# Varying an antibody Fv against competence protein ComFB

The starting design was an antibody Fv that sat across a largely helical surface of competence protein ComFB from unclassified Candidatus Omnitrophota. The target sequence may represent a single domain.

Target: MSMTVSTKKISKQGGLFNYMEELADYCLNDLLTEYKGQRFSDTSRQDIKALALNRLWPMYTTTPAGRNFLKKIVTEDDVENDVVRELRVAIDKVRQNPRG

Starting design: VH: QVQLQQSDAELVKPGASVKISCKASGYTFENFRIHWAKQKPEQGLEWIGYIWLGLDIIKYNEKFKGKATLTADKSSSTAYMQLNSLTSEDSAVYFCKRSWTPHWGQGTTLTVSS VL: DIQMTQSPASLSVSVGETVTITCRASENIGRYLAWYQQKQGKSPQLLVYAASKLADGVPSRFSGSGSGTQYSLKINSLQSEDFGSYYCQHYLSTSTTFGGGTRLEIK

Modelled complex:
């Protein structure tokens, strides 16, 4: 196993997995296209995710069946809209005070 | 740059099915939603749904559940929309679009001849 | 779902005139509104995003304004190439919707 195994890969293989982090990652990639002509460093991306995740709720699971259940909740309850809202707030805050 | 290339126009008979493709390039395909929209001649745009391959999430406008089926293939970076049980009301131009961006496919004209 | 009501449905005006198209959302959508221009036989092209920001390459005679539930697209000194249809779209939520469109015909 490489020392560069990502947090996502470890979470999927190593037991405890927070679906909210995966969802936030995907939503952030999507949302950053709204900011045409602007680039966001890896540091800024992590700052945005930290700010947003601290205002969202965790969605922990340890099994593939649990992940599928959480995916269903996300889809049926429009959880994406809450994630998008918090990420947009976080993006605006980081844009005002960038580190990278 | 980001491009979305749709399949050619289709002429089909009522009751048939059709599968329209949208091939993406210039970005990491699975990371972004592909939306589909319907536009009847001289009418507005109507959102059908989206597929988000990396999360394995598909969301439909309630009006199109059962009419449209969205799929995607990562290896070819292609999204598909199948329309079932075609009627003349399904004759329209169909667009794919990557969300939050100005990137639209060129449109696929579907004609259902009765 | 958020309904987008666009007016007028069609408009005939002369080159050089100023045109205003409006869009009303059924609930507060903040800055998350875009305007598109569509020429006949073509895909929509982004004009304005974030309610008031011009997309790259869009002439400065176009401007967007509004917030909350009321939005406007203004075209100053209309040019012959501005003929076509115009649509608003909210993107506040992942289940986005479009206005009914405005067909702009130039006399």
């Amino acid at each position: 196993m490489s020392m560069t195994v990502s947090t996502k890969k470890i979470s999927k293989q190593g037991g405890l997995f927070n679906y909210m982090e995966e969802l936030a990652d995907y939503c952030l990639n999507d949302l950053l296209t709204e900011y045409k002509g602007q680039r966001f460093s890896d540091t800024s991306r992590q700052d945005i995710k930290a700010l947003a995740l601290n205002r969202l709720w965790p969605m922990y699971t340890t099994t593939p069946a649990g992940r599928n259940f959480l995916k269903k909740i996300v889809t049926e309850d429009d959880v994406e809209n809450d994630v998008v809202r918090e990420l947009r707030v976080a993006i605006d805050k980081v844009r005002q005070n960038p580190r990278g | 740059q980001v491009q979305l290339q749709q399949s050619d126009a289709e002429l089909v008979k009522p009751g048939a099915s059709v599968k329209i493709s949208c091939k993406a390039s210039g970005y990491t395909f699975e990371n972004f939603r592909i939306h589909w929209a319907k536009q009847k001649p001289e009418q507005g745009l109507e959102w059908i749904g989206y597929i988000w391959l990396g999360l394995d999430i598909i969301k439909y406008n309630e009006k199109f559940k059962g009419k449209a089926t969205l799929t995607a293939d990562k290896s070819s970076s292609t999204a598909y929309m199948q329309l079932n049980s075609l009627t003349s009301e399904d004759s329209a131009v169909y667009f794919c679009k990557r969300s939050w961006t100005p990137h639209w496919g060129q449109g696929t004209t579907l004609t259902v001849s009765s | 779902d958020i309904q987008m009501t666009q007016s007028p449905a069609s408009l005939s005006v002369s080159v050089g005139e100023t045109v205003t198209i409006t869009c009303r959302a059924s609930e507060n959508i903040g800055r998350y509104l875009a305007w598109y221009q569509q020429k006949q036989g073509k895909s929509p092209q982004l004009l304005v995003y974030a309610a008031s920001k011009l997309a790259d390459g869009v002439p400065s005679r176009f401007s967007g304004s509004g917030s909350g539930t009321q939005y406007s697209l203004k075209i100053n000194s209309l040019q012959s190439e501005d003929f076509g249809s115009y649509y608003c779209q909210h993107y506040l939520s992942t289940s986005t919707t479009f206005g009914g469109g405005t067909r702009l015909e130039i006399k």

Numbering is sequential along each chain. All structures and effects were computed rather than measured, with each effect based on a prediction model's assessment of the interface.

Heavy-chain Arg33 bridged target Asp30 and Glu80, while CDR-H2 covered target Tyr26 and CDR-H3 lay along target Asp30 to Glu34. The light-chain loops gathered around target Arg88.

## Heavy-chain W52F + L55Y

Heavy-chain Trp52 had rested against target Tyr26, Cys27 and Glu80, and heavy-chain Leu55 against target Glu22 and Tyr26. Predicted binding was far weaker than for the baseline, the best design so far. No reliable pose emerged, so contacts could not show which mutation was responsible.

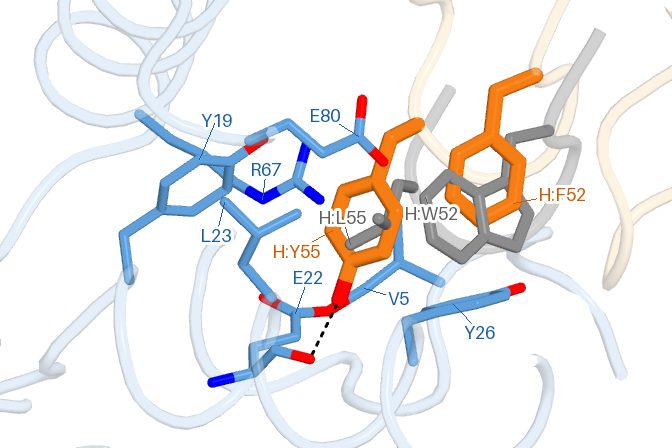
Heavy-chain W52F and L55Y near target Glu22, Tyr26 and Glu80, with old side chains gray, new ones orange and target residues blue. Each close-up shows one of several predicted models, with close polar atoms joined by dashes; the discussion ignores those that don't recur across predictions.

## Heavy-chain L55K + W100L

This variant replaced heavy-chain Leu55, beside target Tyr26, and heavy-chain Trp100, which hydrogen-bonded to target Asp30 and touched Leu31, Glu34 and Arg88. Predicted affinity was much lower. The complex could not be modelled confidently, though placing a charge beside an aromatic ring may have cost hydrophobic packing.

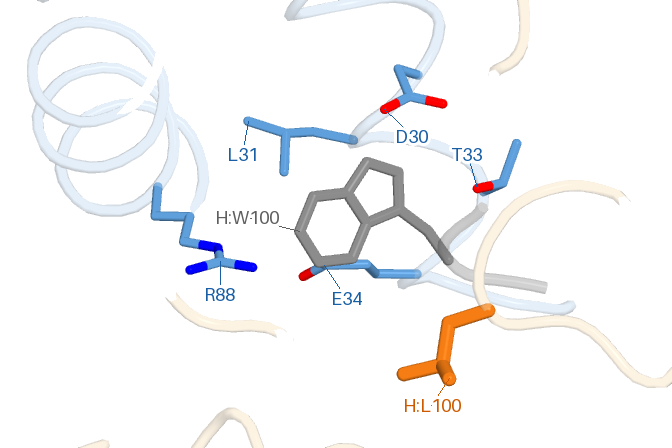
Heavy-chain W100L, overlaid on the baseline pose, near target Asp30, Leu31, Glu34 and Arg88.

## Heavy-chain W100T + light-chain L92F

Heavy-chain Trp100, over target Asp30, changed together with light-chain Leu92, whose backbone hydrogen-bonded to target Arg88. Predicted binding was about the same, and the baseline stayed. The threonine only grazed target Glu34, suggesting that the large ring was dispensable here. The phenylalanine kept the backbone bond.

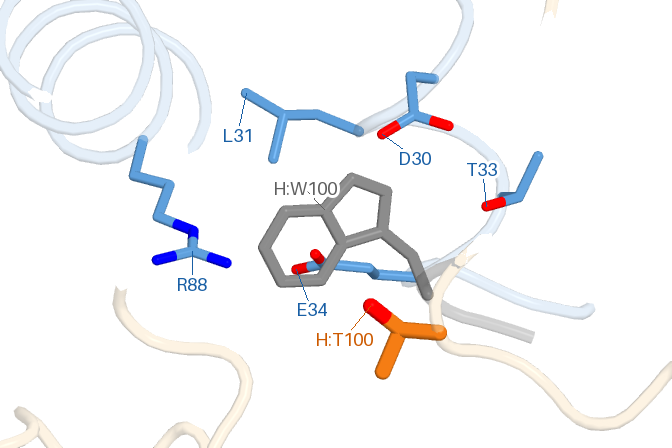
Heavy-chain W100T near target Asp30, Leu31, Glu34 and Arg88.

## Heavy-chain S99H + light-chain L92Q

Heavy-chain Ser99 had hydrogen-bonded to target Asp30, and light-chain Leu92 to target Arg88. The mutations left predicted affinity essentially unchanged and were not kept. Histidine replaced the serine's bond with packing. Glutamine preserved the bond to target Arg88, consistent with a backbone contact that tolerates different side chains.

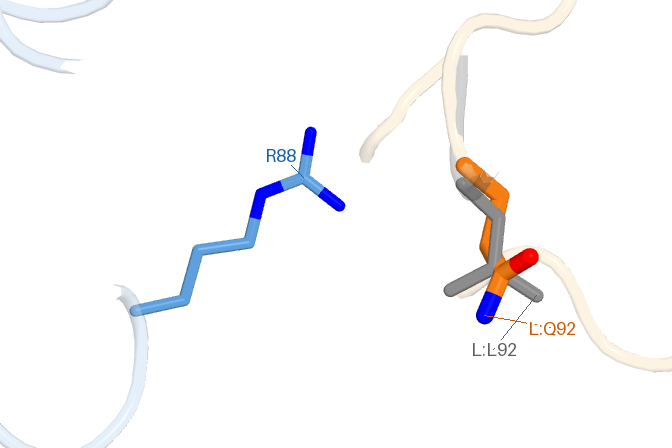
Light-chain L92Q beside target Arg88.

## Heavy-chain W52L + light-chain S93L

Heavy-chain Trp52 had covered target Tyr26, Cys27 and Glu80, whereas light-chain Ser93 hardly reached target Asn81. Predicted binding was stronger, and this variant became the baseline.

Heavy-chain Leu52 touched only target Tyr26, which lost its bond to the heavy-chain Gly54 backbone. However, light-chain Leu93 now lay against target Asn81 and Arg85, and heavy-chain Arg33 added packing with target Asp30. These gains may have outweighed the losses, but neither mutation was tested alone.

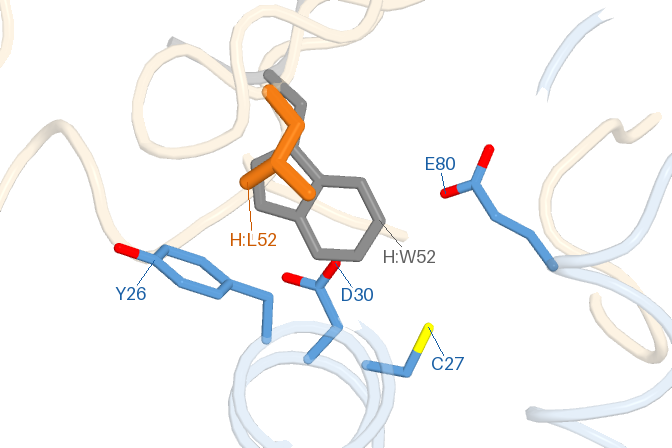
Heavy-chain W52L near target Tyr26, Cys27, Asp30 and Glu80.

## Heavy-chain F32R + G54K

Heavy-chain Phe32 had contacted target Asn29 and Thr33, while heavy-chain Gly54 skimmed target Tyr26. With both made basic, predicted affinity was far lower, and no dependable pose was found. Losing the ring or crowding the glycine's position could have contributed.

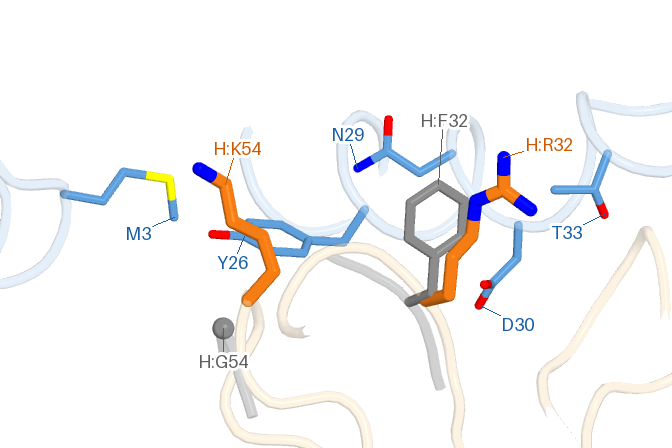
Heavy-chain F32R and G54K, overlaid on the baseline pose, near target Tyr26, Asn29 and Thr33.

## Light-chain Y49F

Light-chain Tyr49, a framework residue, only brushed target Glu34 in the baseline. Removing its hydroxyl made no appreciable difference to predicted binding, and tyrosine was retained. Phenylalanine made no consistent target contact, suggesting that the position contributed little at this stage.

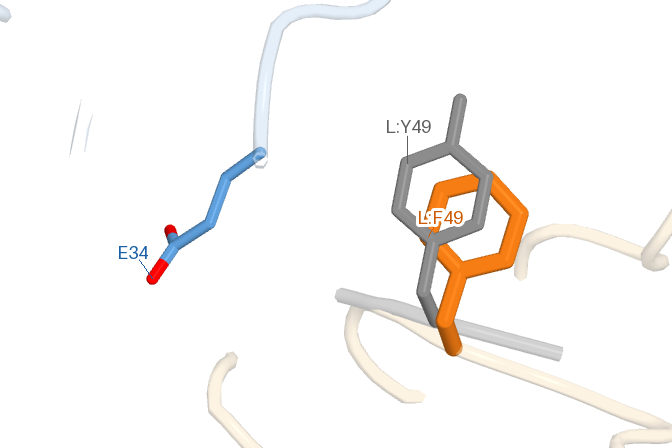
Light-chain Y49F near target Glu34.

## Heavy-chain Y50W + L55W

Heavy-chain Tyr50 had hydrogen-bonded to target Glu80, and heavy-chain Leu55 fitted against target Glu22, Leu23 and Tyr26. The variant's predicted binding was much weaker. Without a trustworthy pose, excess bulk and loss of the tyrosine hydroxyl remained only possible explanations.

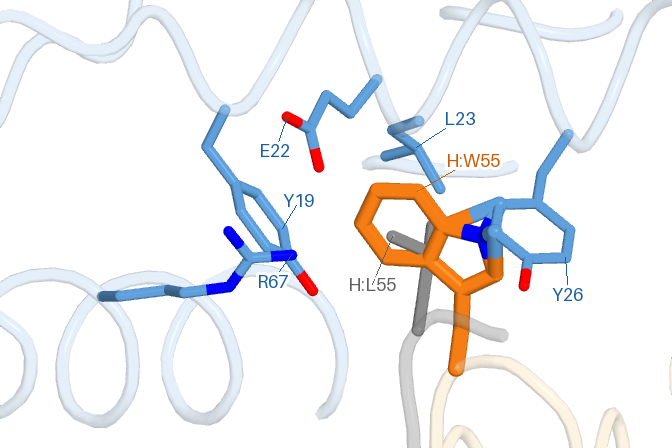
Heavy-chain L55W near target Tyr19, Glu22, Leu23 and Tyr26.

## Heavy-chain F32Y + T101I

Heavy-chain Phe32 and Thr101 both touched target Thr33, with the ring also reaching target Asn29. Predicted affinity was higher, and both mutations entered the baseline.

The tyrosine added contact with target Asp30, while the isoleucine only grazed target Thr33 and Glu34. Heavy-chain Trp100 shifted its packing from target Glu34 to Asp30 and Leu31. A better fit along this helix may explain the gain, which could not be assigned to either mutation.

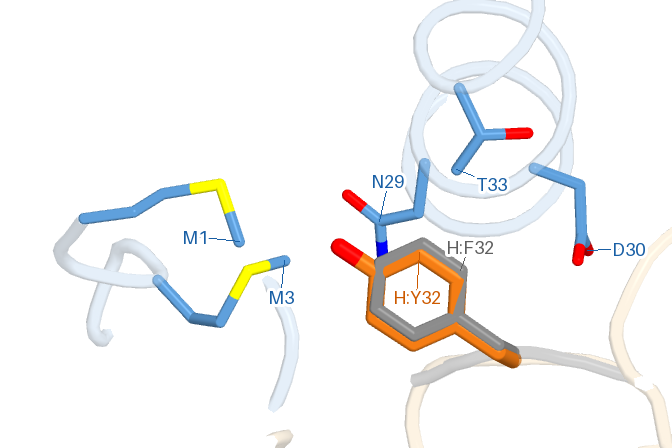
Heavy-chain F32Y near target Asn29, Asp30 and Thr33.

## Heavy-chain G54F + light-chain Y32G

Heavy-chain Gly54 had lightly touched target Tyr26 and Arg67, and light-chain Tyr32 leaned on target Arg88. Far weaker predicted binding followed, with no reliable placement of the Fv. Both variants replacing this glycine fared badly, hinting that space or backbone flexibility mattered, although each also removed an aromatic contact elsewhere.

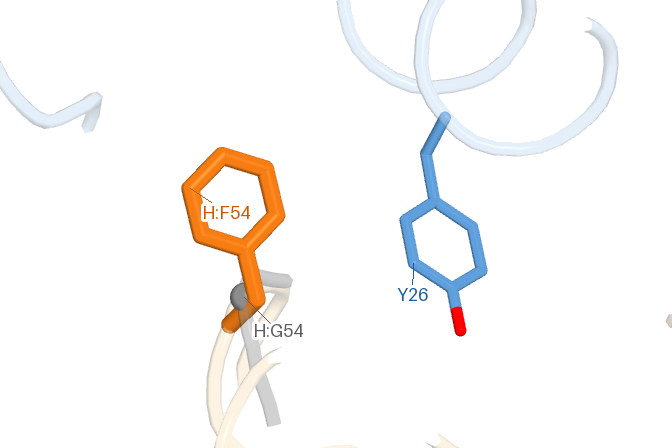
Heavy-chain G54F beside target Tyr26.

## Heavy-chain Y32T + light-chain D56W

Heavy-chain Tyr32 had spanned target Asn29, Asp30 and Thr33, while light-chain Asp56 scarcely met target Lys36. Predicted affinity was lower. Threonine no longer reached target Thr33, tryptophan found no stable contact, and light-chain Arg31 lost its bond to target Tyr35. An aromatic ring probably covered this stretch of helix better, though the mutations were not separated.

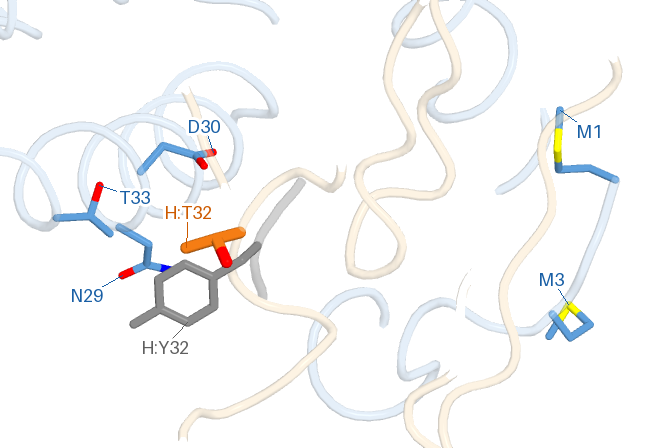
Heavy-chain Y32T near target Asn29, Asp30 and Thr33.

## Heavy-chain K59R + light-chain Y32H

Heavy-chain Lys59 had formed a salt bridge with target Asp78, and light-chain Tyr32 lay against target Arg88. Together the mutations gave weaker predicted binding.

Arginine kept the charge but lost the bridge, only brushing target Thr75 and Glu80. Histidine added a hydrogen bond to target Arg88, yet neighbouring light-chain Arg31 lost its links to target Tyr35 and Asp92. The lost polar contacts probably outweighed the new one.

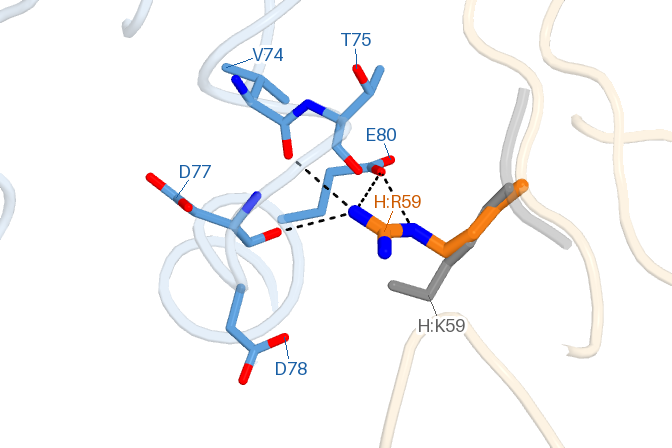
Heavy-chain K59R near target Thr75, Asp78 and Glu80.

## Heavy-chain P102D

Heavy-chain Pro102, in CDR-H3, had made no consistent contact with the target. With aspartate there, predicted binding was stronger, and the variant became the baseline.

The new side chain touched target Thr33 and formed a salt bridge with target Lys36. Heavy-chain Ile101 also gained packing and a backbone hydrogen bond with that lysine. This single mutation probably helped by supplying a complementary charge, although removing proline may also have freed the loop.

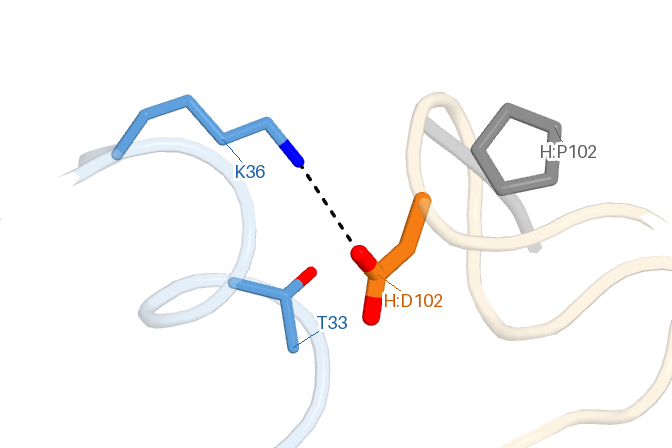
Heavy-chain P102D near target Thr33 and Lys36.

## Heavy-chain D102H + light-chain L93W

Heavy-chain Asp102 had paired with target Lys36, and light-chain Leu93 rested on target Asn81. This variant had lower predicted affinity. Histidine bonded to the backbone of target Thr33, but the salt bridge disappeared, as did the contacts of heavy-chain Ile101 with target Glu34 and Lys36. Tryptophan still touched target Asn81, making release of the lysine the likelier cause.

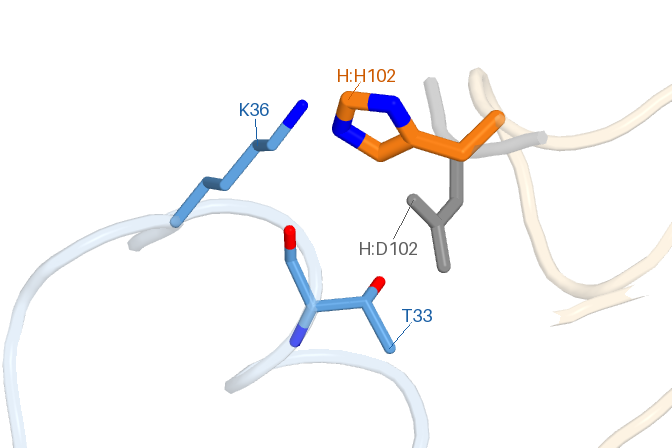
Heavy-chain D102H near target Thr33 and Lys36.

## Heavy-chain L55I

Heavy-chain Leu55 had nestled against target Glu22, Leu23 and Tyr26. Predicted affinity held about level, and leucine stayed. Isoleucine made the same contacts. Since the tyrosine, lysine and tryptophan variants had all fared badly, the site appeared to prefer a medium aliphatic side chain, though each of those carried a second mutation.

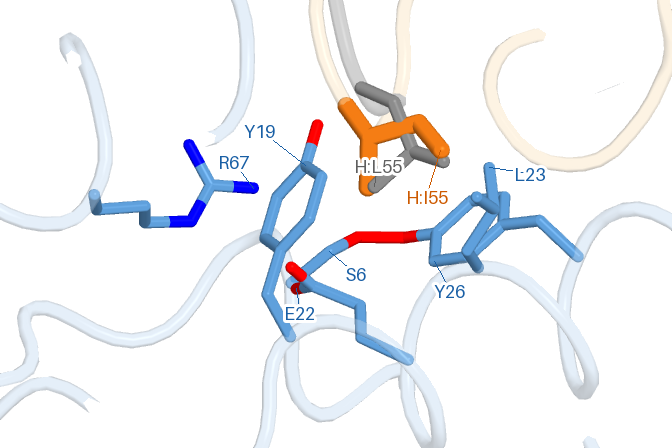
Heavy-chain L55I near target Glu22, Leu23 and Tyr26.

## Heavy-chain R33F + D102S

Heavy-chain Arg33 had formed salt bridges with target Asp30 and Glu80, and heavy-chain Asp102 with target Lys36. Predicted binding was weaker. Phenylalanine lay against target Cys27 and Asp30 and kept a backbone bond to the latter, while serine had no lasting contact. New packing apparently failed to compensate for the lost charge pairs.

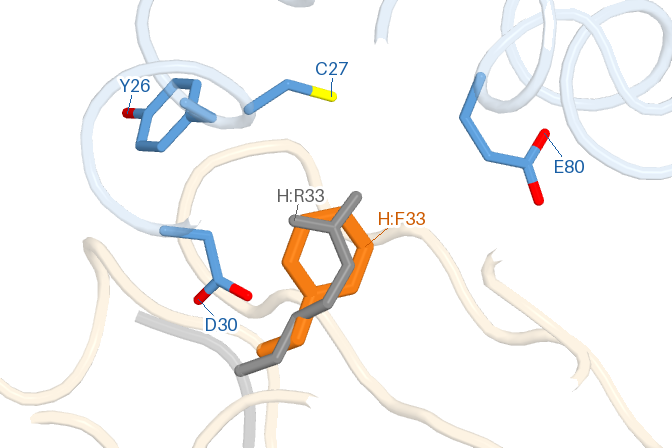
Heavy-chain R33F near target Tyr26, Cys27, Asp30 and Glu80.

## Heavy-chain R33F + D102E

The same heavy-chain residues, partners of target Asp30, Glu80 and Lys36, became phenylalanine and glutamate. Predicted affinity was again lower than the baseline's. Glutamate preserved the bridge to target Lys36, while phenylalanine again contacted target Cys27 and Asp30. This pointed to loss of the arginine as a cost, although R33F was never tested alone.

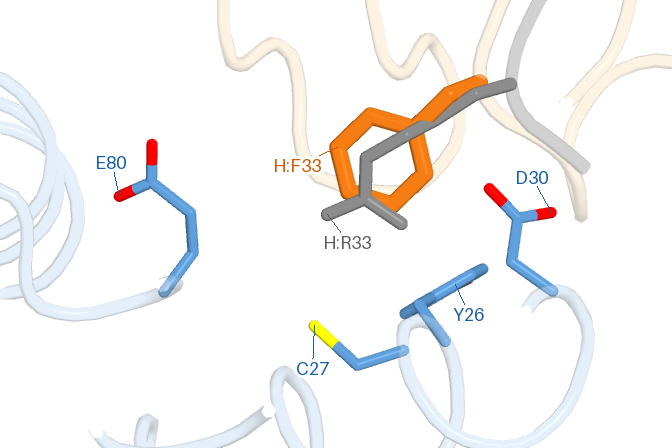
Heavy-chain R33F with target Tyr26, Cys27, Asp30 and Glu80.

## The resulting design

The best design was the P102D variant, carrying heavy-chain F32Y + W52L + T101I + P102D and light-chain S93L. Its predicted binding was far stronger than the starting design's, and its interface was modelled confidently.

Final design: VH: QVQLQQSDAELVKPGASVKISCKASGYTFENYRIHWAKQKPEQGLEWIGYILLGLDIIKYNEKFKGKATLTADKSSSTAYMQLNSLTSEDSAVYFCKRSWIDHWGQGTTLTVSS VL: DIQMTQSPASLSVSVGETVTITCRASENIGRYLAWYQQKQGKSPQLLVYAASKLADGVPSRFSGSGSGTQYSLKINSLQSEDFGSYYCQHYLLTSTTFGGGTRLEIK

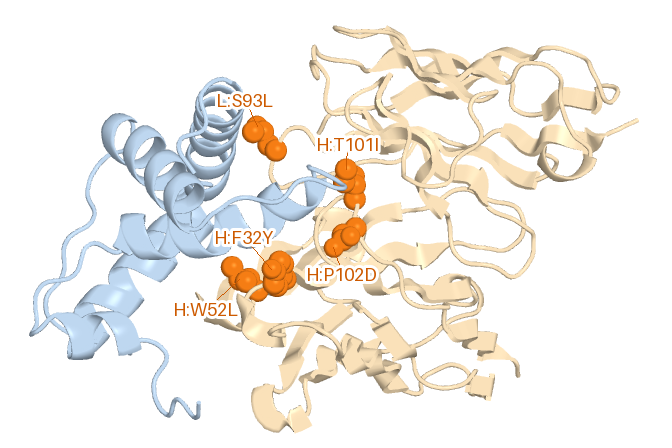
The final complex, with the target pale blue, the binder pale orange and side chains that differ from the start as orange spheres.

The predictions favored matched charges: heavy-chain Arg33 between target Asp30 and Glu80, heavy-chain Asp102 at target Lys36, heavy-chain Lys59 at target Asp78, and light-chain Arg31 at target Asp92. Only the benefit of heavy-chain Asp102 was isolated.

Around these, they favored an aromatic ring at heavy-chain position 32 over target Asn29 and Thr33, medium aliphatic residues at heavy-chain positions 52 and 55 against target Tyr26, and light-chain Leu93 at target Asn81. Heavy-chain positions 99 and 100 and light-chain positions 49 and 92 tolerated some substitutions. On the evidence of paired mutations, the changes to avoid were bulky or charged residues at heavy-chain positions 54 and 55, loss of heavy-chain Tyr50 or light-chain Tyr32, and disruption of the salt bridges, even by a residue of the same charge.